Substitutions in a minibinder for a Microbacterium RelE/ParE toxin

A phenylalanine, the only aromatic residue at the binding site, lay at one end of a largely helical patch of aliphatic side chains bordered by acidic ones. This patch belonged to the target, a RelE/ParE family toxin from a type II toxin-antitoxin system of Microbacterium. All structures and effects below were computed, and none was confirmed by experiment.

Target sequence: MTKKWVRTRTTAETELQSAIAYYLDEGAADAALGLVDEFEAALDAIGSHPTIGSPRLEIELGIPGVRVFALRTYPYVIIYFDTPEFVDVRHVLHSSRDIPNRLAD

Starting minibinder, 72 residues: MSLKEILERLKRTTDKELKEIKENADPLKEGYYWVKVEDEDGNIEYVLANFIFSLRIEIYNYVLRELRKEEQ

Folding the sequences together gives this model.
Amino acid sequence: MTKKWVRTRTTAETELQSAIAYYLDEGAADAALGLVDEFEAALDAIGSHPTIGSPRLEIELGIPGVRVFALRTYPYVIIYFDTPEFVDVRHVLHSSRDIPNRLAD
Amino acid sequence: MSLKEILERLKRTTDKELKEIKENADPLKEGYYWVKVEDEDGNIEYVLANFIFSLRIEIYNYVLRELRKEEQ
């Protein structure tokens, strides 16, 4: 059983970097490290089971293939597309953000 | 977890990841980045890292700087 390749878009990378910077600015280096660890585990899970994320936004917005994977410990969600050839991670957003508005970009 | 404990964990993780990158990385491949790593003596090395490893290096450099402030 092979994992599907998981690609992170530059926007998702920048968004995660901003989340890390936030925790470091707060003096919470252990939280920053935990976020990196949990994000890596999430990508591993998504690569192994690309349909693990919720299809709710596909249903609500009519955007084919979009899925949402919420981190357990941190208030962030991974927005990704399950394509035939690979998983395309497009955003890492704080759970309080207006996710439909961000996807219009 | 104390800053010293975080630093020691990051050092072990960084050493393991550097070995794996050295065996598998291709500097011409997409997804690899040159990242600055500082040791406890202030020596600087640039290493090739994937995105996740680059985040761990950023945290490592931050913790090292904070520990230096505590030595004052």

In the starting model, the binder's second helix laid Phe51, Ile52, Leu55, Arg56, Ile59 and Tyr62 along the patch, while its first helix added Ile6, Arg9 and Leu10. Each variant was made from and compared with the parent, meaning the best design up to that point.

With I52M and Y62V in the sequence, predicted affinity was about unchanged. In the second helix, Met52 kept the isoleucine's packing against target Phe39 and Glu40 and also reached Val36. Val62 still touched target Leu24 but lacked the tyrosine's hydrogen bond to that residue's backbone and its contact with Ala29. Either both changes mattered little or they offset each other, and neither was kept.

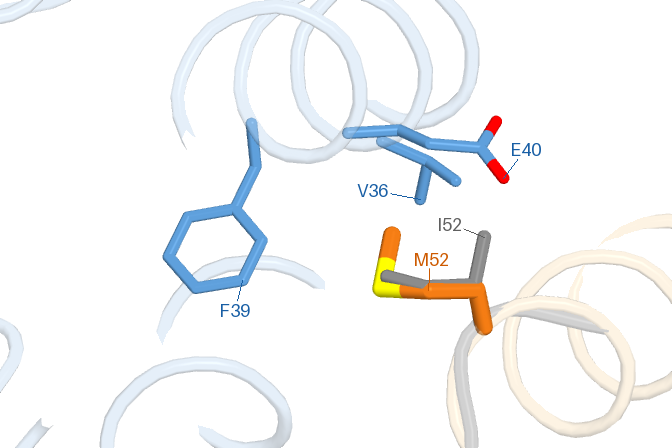
I52M is shown with the old side chain in gray, the new one in orange, and target Val36, Phe39 and Glu40 in blue. Throughout, dashed lines are the polar contacts of just the one model drawn; the description keeps to bonds found in a majority of the models.

In the case of E58D and I59P, affinity for the target was expected to decrease sharply. Binder Glu58 had only grazed target Leu24, whereas Ile59 had nestled among target Ile20, Leu24, Ala32 and Leu33. The variant could not be placed reliably, so its contacts were unknown. Proline lacks the backbone amide hydrogen that a helix relies on, making it the likelier cause, although the aspartate was not tested separately.

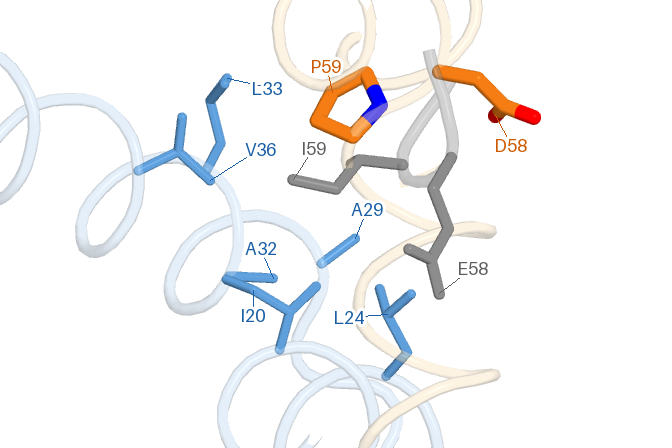
I59P and E58D are laid onto the parent's pose beside target Ile20, Leu24, Ala29, Ala32, Leu33 and Val36.

What L10I and L55E produced in the model was essentially unaltered binding. Binder Ile10 rested on target Leu33, as the leucine had. Binder Leu55 had lain against target Leu16, Gln17 and Val36; the glutamate exchanged Leu16 for Ile20 and formed a hydrogen bond to Gln17. That bond may have helped pay for placing a charge on a nonpolar surface. The starting design remained the parent.

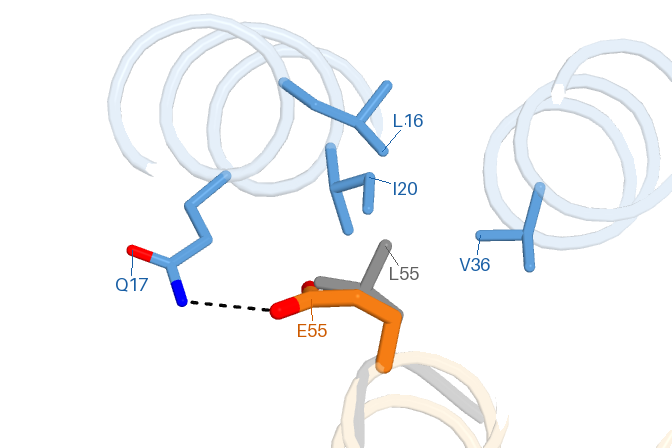
L55E is shown with target Leu16, Gln17, Ile20 and Val36.

Predicted affinity for E58R with Y62F was classed as about the same. Binder position 58 went from brushing target Leu24 to brushing Gln17. Phe62 stayed against target Leu24 but lost Ala29 and, having no hydroxyl, the backbone hydrogen bond. Together with the earlier valine, this suggested that the bond was dispensable. The pair was not carried forward.

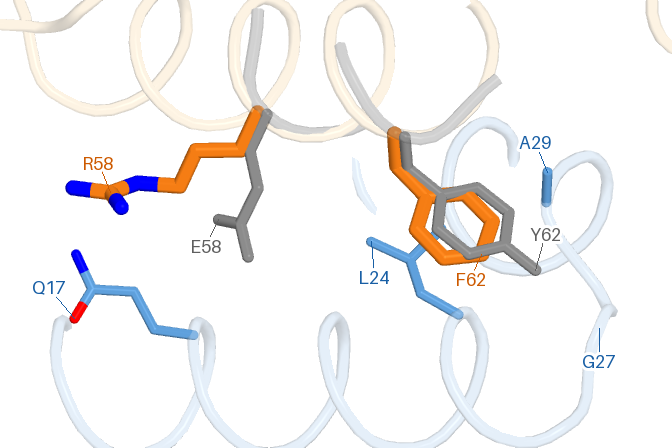
Y62F and E58R appear with target Gln17, Leu24, Gly27 and Ala29.

L28D was predicted to leave complex formation largely unaffected. This binder loop position had no lasting contact with the target as either leucine or aspartate, which probably explained why so different a side chain was tolerated. The parent kept its leucine.

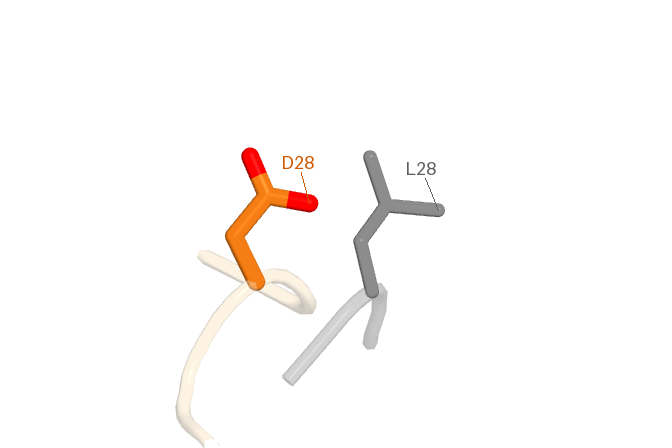
L28D is shown with no target residue close enough to draw.

Once E66Q was in the sequence, computed affinity was about unchanged. The substitution removed a negative charge from the binder's second helix, but neither side chain engaged the target steadily, and it was not retained.

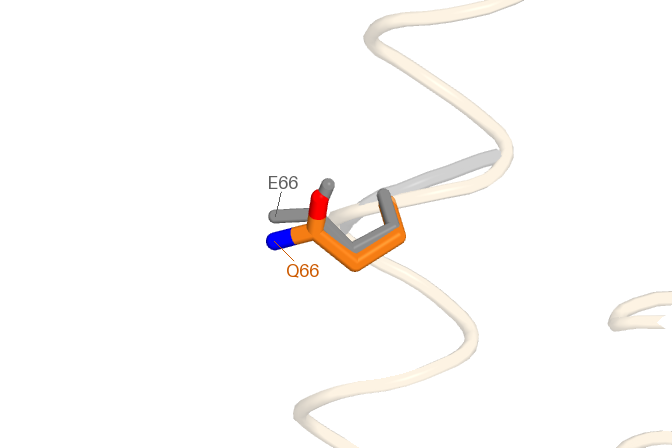
E66Q appears without target residues, as none lies near enough.

With F53Q and E58M, affinity for the target was expected to increase, and this variant became the parent. Both positions lay in the binder's second helix. Position 53 had no persistent target contact before or after. Met58, however, packed against target Ile20, where the glutamate had merely skimmed Leu24. A flexible nonpolar side chain plausibly suited this aliphatic surface better than a carboxylate, though the pairing left each substitution's share unknown.

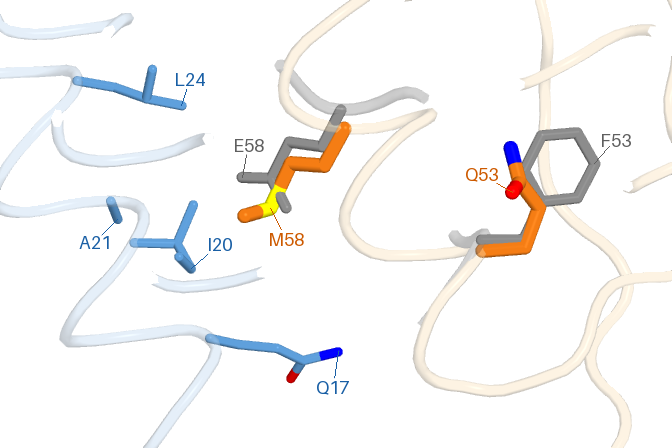
E58M and F53Q are shown with target Gln17, Ile20, Ala21 and Leu24.

What T14G produced was practically unaltered predicted binding. Neither threonine nor glycine held a target contact from this position in the binder's first helix. Glycine tends to loosen helices, but no such cost was apparent here. The parent stayed as it was.

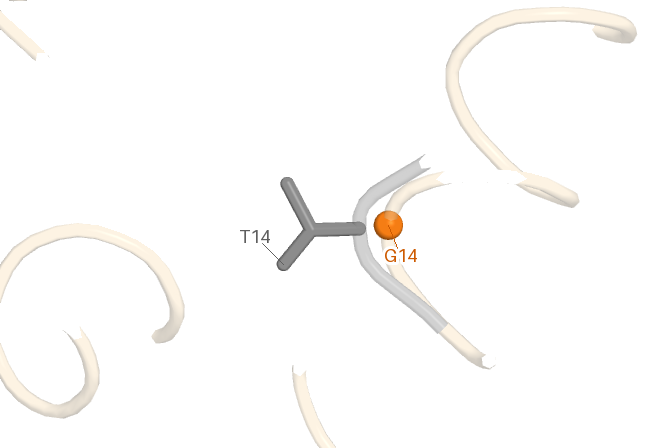
T14G is shown with no target residue in drawing range.

For L3K, modelled affinity fell in the same class as the parent's. Leu3, near the start of the binder's first helix, had only a glancing contact with target Ala29, and the lysine found no regular partner. Little seemed to be at stake, and the substitution was dropped.

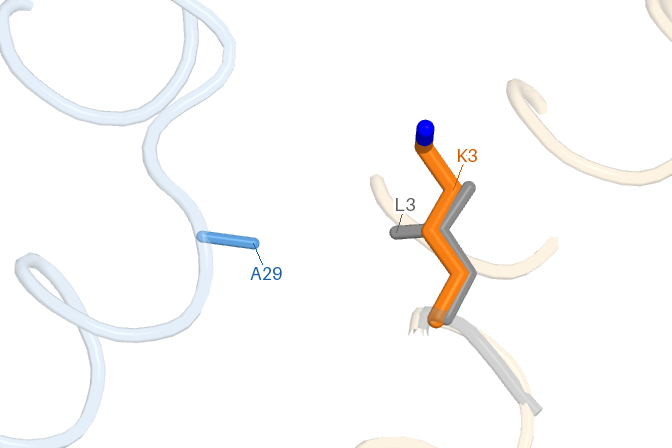
L3K appears beside target Ala29.

I59G was predicted to disfavor complex formation. The binder's isoleucine had filled the space among target Ile20, Leu24, Ala32 and Leu33, while glycine scarcely reached Leu33. Binder Arg9 also lost its packing against target Leu33 and its salt bridge to Asp37. The vacated hydrophobic space was the likely cause, perhaps compounded by a more flexible helix.

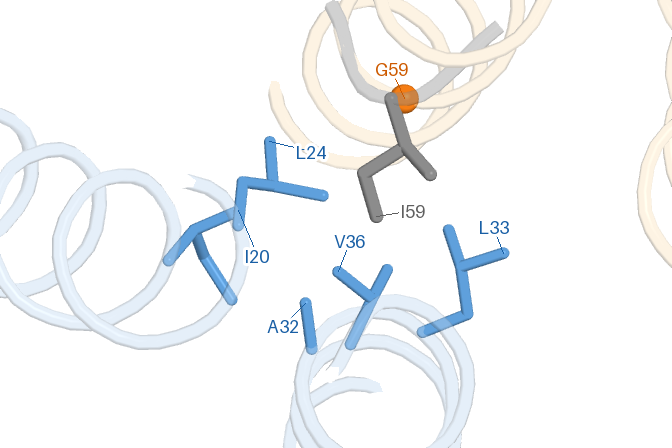
I59G is shown among target Ile20, Leu24, Ala32, Leu33 and Val36.

Once I6R was in the sequence, predicted affinity was much higher, and the substitution joined F53Q and E58M in the parent. In the binder's first helix, Ile6 had leaned on target Ala29 and Asp30. Arginine instead formed a salt bridge with Asp30, and giving that carboxylate a positive partner probably accounted for much of the gain.

Other contacts along the helix shifted too. Binder Leu10 now lay against target Ala29 and Asp30, binder Arg9 let go of target Leu33 and Asp37, and binder Glu17 sat near the like charge of target Asp37 instead of Glu40. This rearrangement may also have contributed.

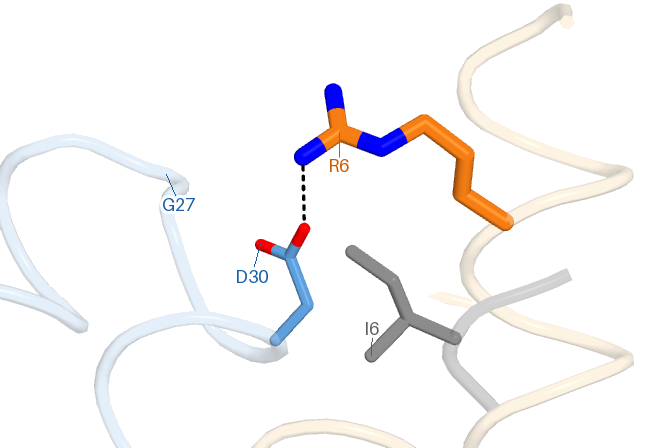
I6R is shown with target Gly27 and Asp30, with the old binder laid onto the new pose.

In the case of R6N and L55Q, affinity was expected to decrease greatly. Binder Asn6 lost the salt bridge and had no stable target contact, and Leu10 came away from target Ala29 and Asp30. Binder Gln55 kept target Gln17 and Val36 but traded Leu16 for Ile20. A hydrogen bond gained between binder Tyr33 and target Glu13 did not compensate, nor did the separation of binder Glu17 from target Asp37. Losing the arginine probably mattered, but the polar residue at 55 could have added to the cost.

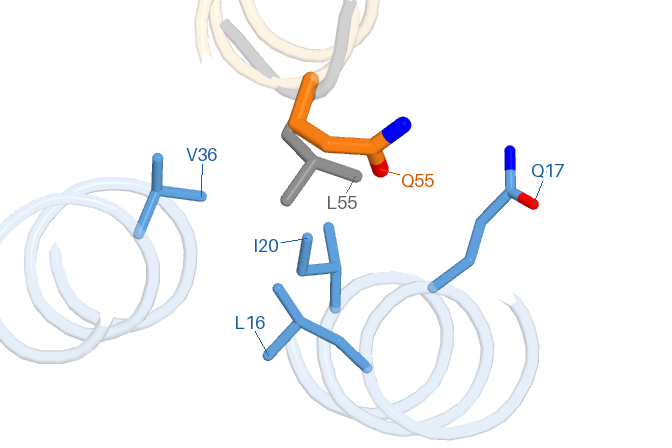
L55Q appears with target Leu16, Gln17, Ile20 and Val36.

What L10I and I52V produced was computed binding much like the parent's. Binder Ile10 preserved the contacts with target Ala29 and Asp30, and Val52 those with target Phe39 and Glu40. Both positions apparently accepted a similar aliphatic side chain, and neither substitution was adopted.

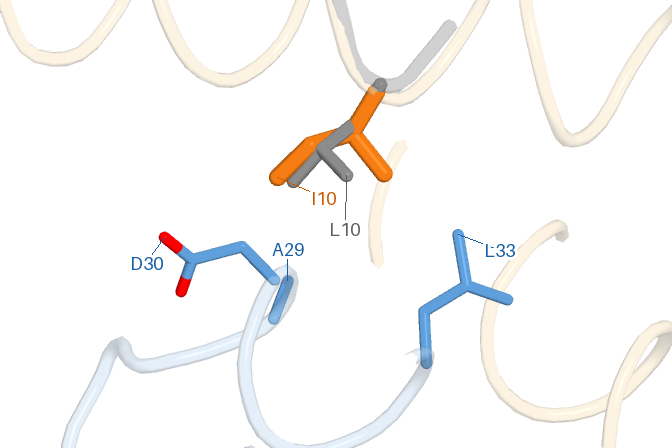
L10I is shown with target Ala29, Asp30 and Leu33.

Predicted affinity for L10F was classed as severely compromised. Binder Leu10 had fitted against target Ala29 and Asp30, whereas phenylalanine retained only Asp30. Since isoleucine had been tolerated, the rigid ring was probably too bulky for the place where the first helix met the target.

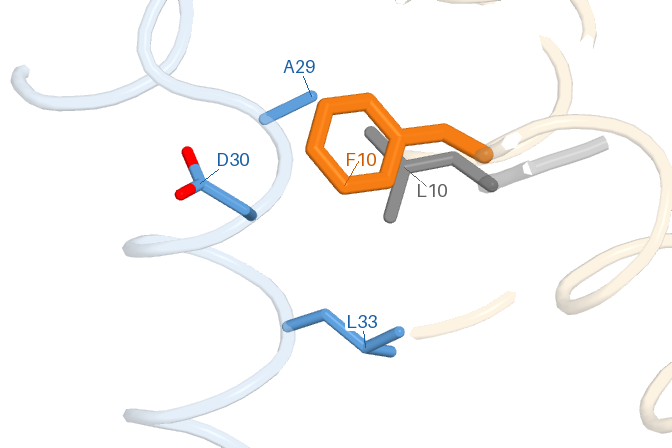
L10F appears beside target Ala29, Asp30 and Leu33.

L10F together with M58E was predicted to strongly disfavor complex formation. This time binder Phe10 left target Ala29 and Asp30 for Leu33. Met58, which in the current parent spanned target Ile20, Ala21 and Leu24, gave way to a glutamate that hardly reached Ile20 and Leu24. Because L10F alone had already been very costly, the glutamate's contribution could not be judged.

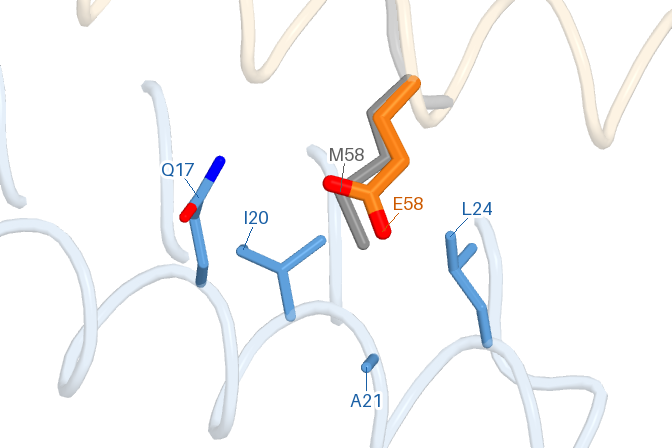
M58E is shown with target Gln17, Ile20, Ala21 and Leu24.

With M58I in the sequence, modelled affinity was about unchanged, and the parent kept methionine. The shorter, branched isoleucine gave up the packing against target Ile20 and Ala21 and only grazed Leu24. The contacts did not explain this tolerance, which cast doubt on methionine's packing as the source of the earlier gain. Removing binder Glu58, or introducing F53Q, might have mattered more.

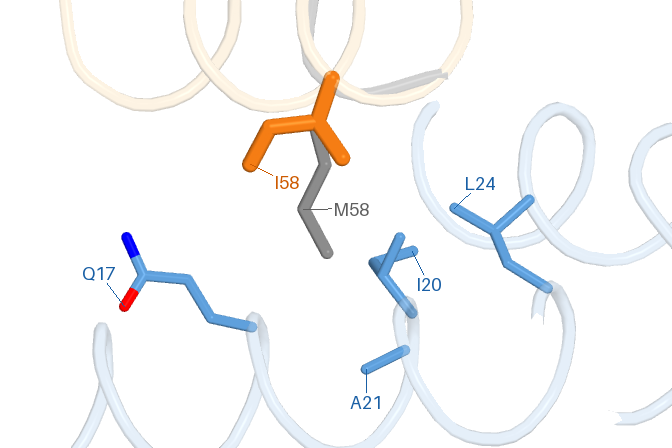
M58I appears with target Gln17, Ile20, Ala21 and Leu24.

With L55E on its own, affinity for the target was expected to drop steeply. The binder's glutamate formed a hydrogen bond to target Gln17 and touched Ile20, but lost the leucine's contacts with Leu16 and Val36. The same substitution had been tolerated alongside L10I in the starting design, where it still reached Val36. The rearranged interface may have left less freedom to accommodate a charge, so tolerance in one parent was a poor guide to another.

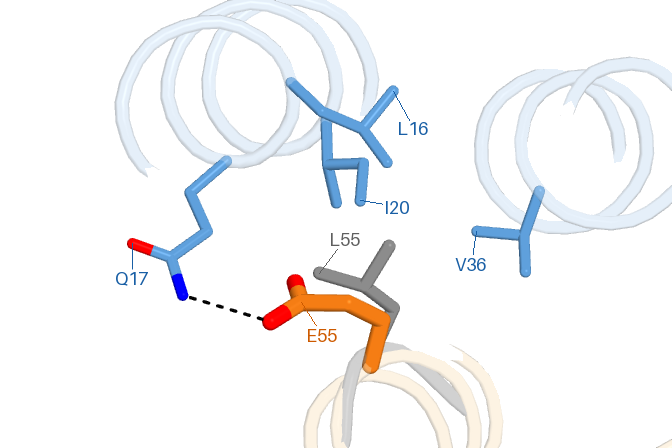
L55E is shown beside target Leu16, Gln17, Ile20 and Val36.

What E17Q and R56L produced was far weaker predicted binding. Binder Gln17 removed the like-charge approach to target Asp37 and made no steady contact. Binder Leu56 still lay against target Val36 but could not replace the arginine's salt bridges to Asp37 and Glu40. In the binder's first helix, Arg6 switched from target Asp30 to Asp37, Leu10 left target Ala29 and Asp30, and Leu3 met target Leu33. The lost salt bridges seemed the likeliest cause, although neither substitution was tried alone.

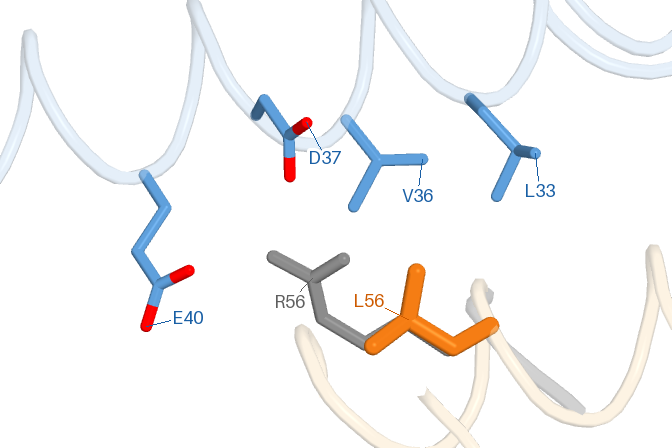
R56L appears with target Leu33, Val36, Asp37 and Glu40.

The best design overall carried I6R, F53Q and E58M. It was predicted to bind far better than the starting design, and its interface was modelled with confidence.

Final sequence: MSLKERLERLKRTTDKELKEIKENADPLKEGYYWVKVEDEDGNIEYVLANFIQSLRIMIYNYVLRELRKEEQ

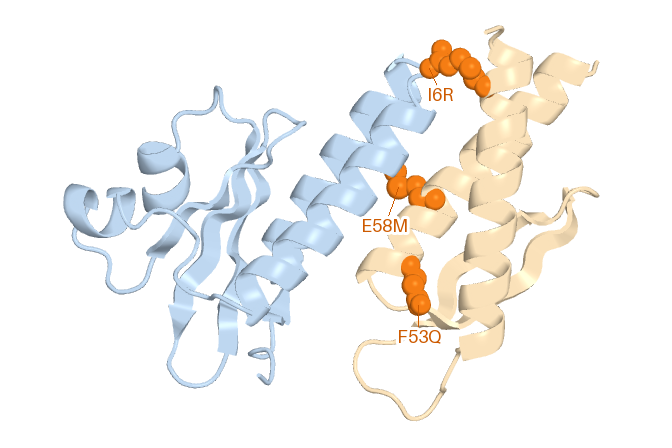
The whole final complex is shown with the target in pale blue, the binder in pale orange, and the side chains from I6R, F53Q and E58M as orange spheres.

Against this target, the predictions favored a nonpolar helical face flanked by positive charges. Binder Leu55 and Ile59 covered the hydrophobic center, supported by Phe51, which was never varied. Binder Arg6, paired with target Asp30, gave the clearest gain, and Arg56 appeared to play a similar role opposite target Asp37 and Glu40. Binder position 10 suited leucine or isoleucine, and position 58 methionine or isoleucine. Within paired substitutions, position 52 accepted methionine or valine and position 62 valine or phenylalanine, while single changes at 3, 14, 28 and 66 made little difference.

The predictions argued against an aromatic ring at binder position 10, glycine or probably proline at 59, and, in the final setting, a negative charge at 55. They also disfavored the variants that replaced Arg6 or Arg56, the side chains that met the target's acidic border, with a neutral residue.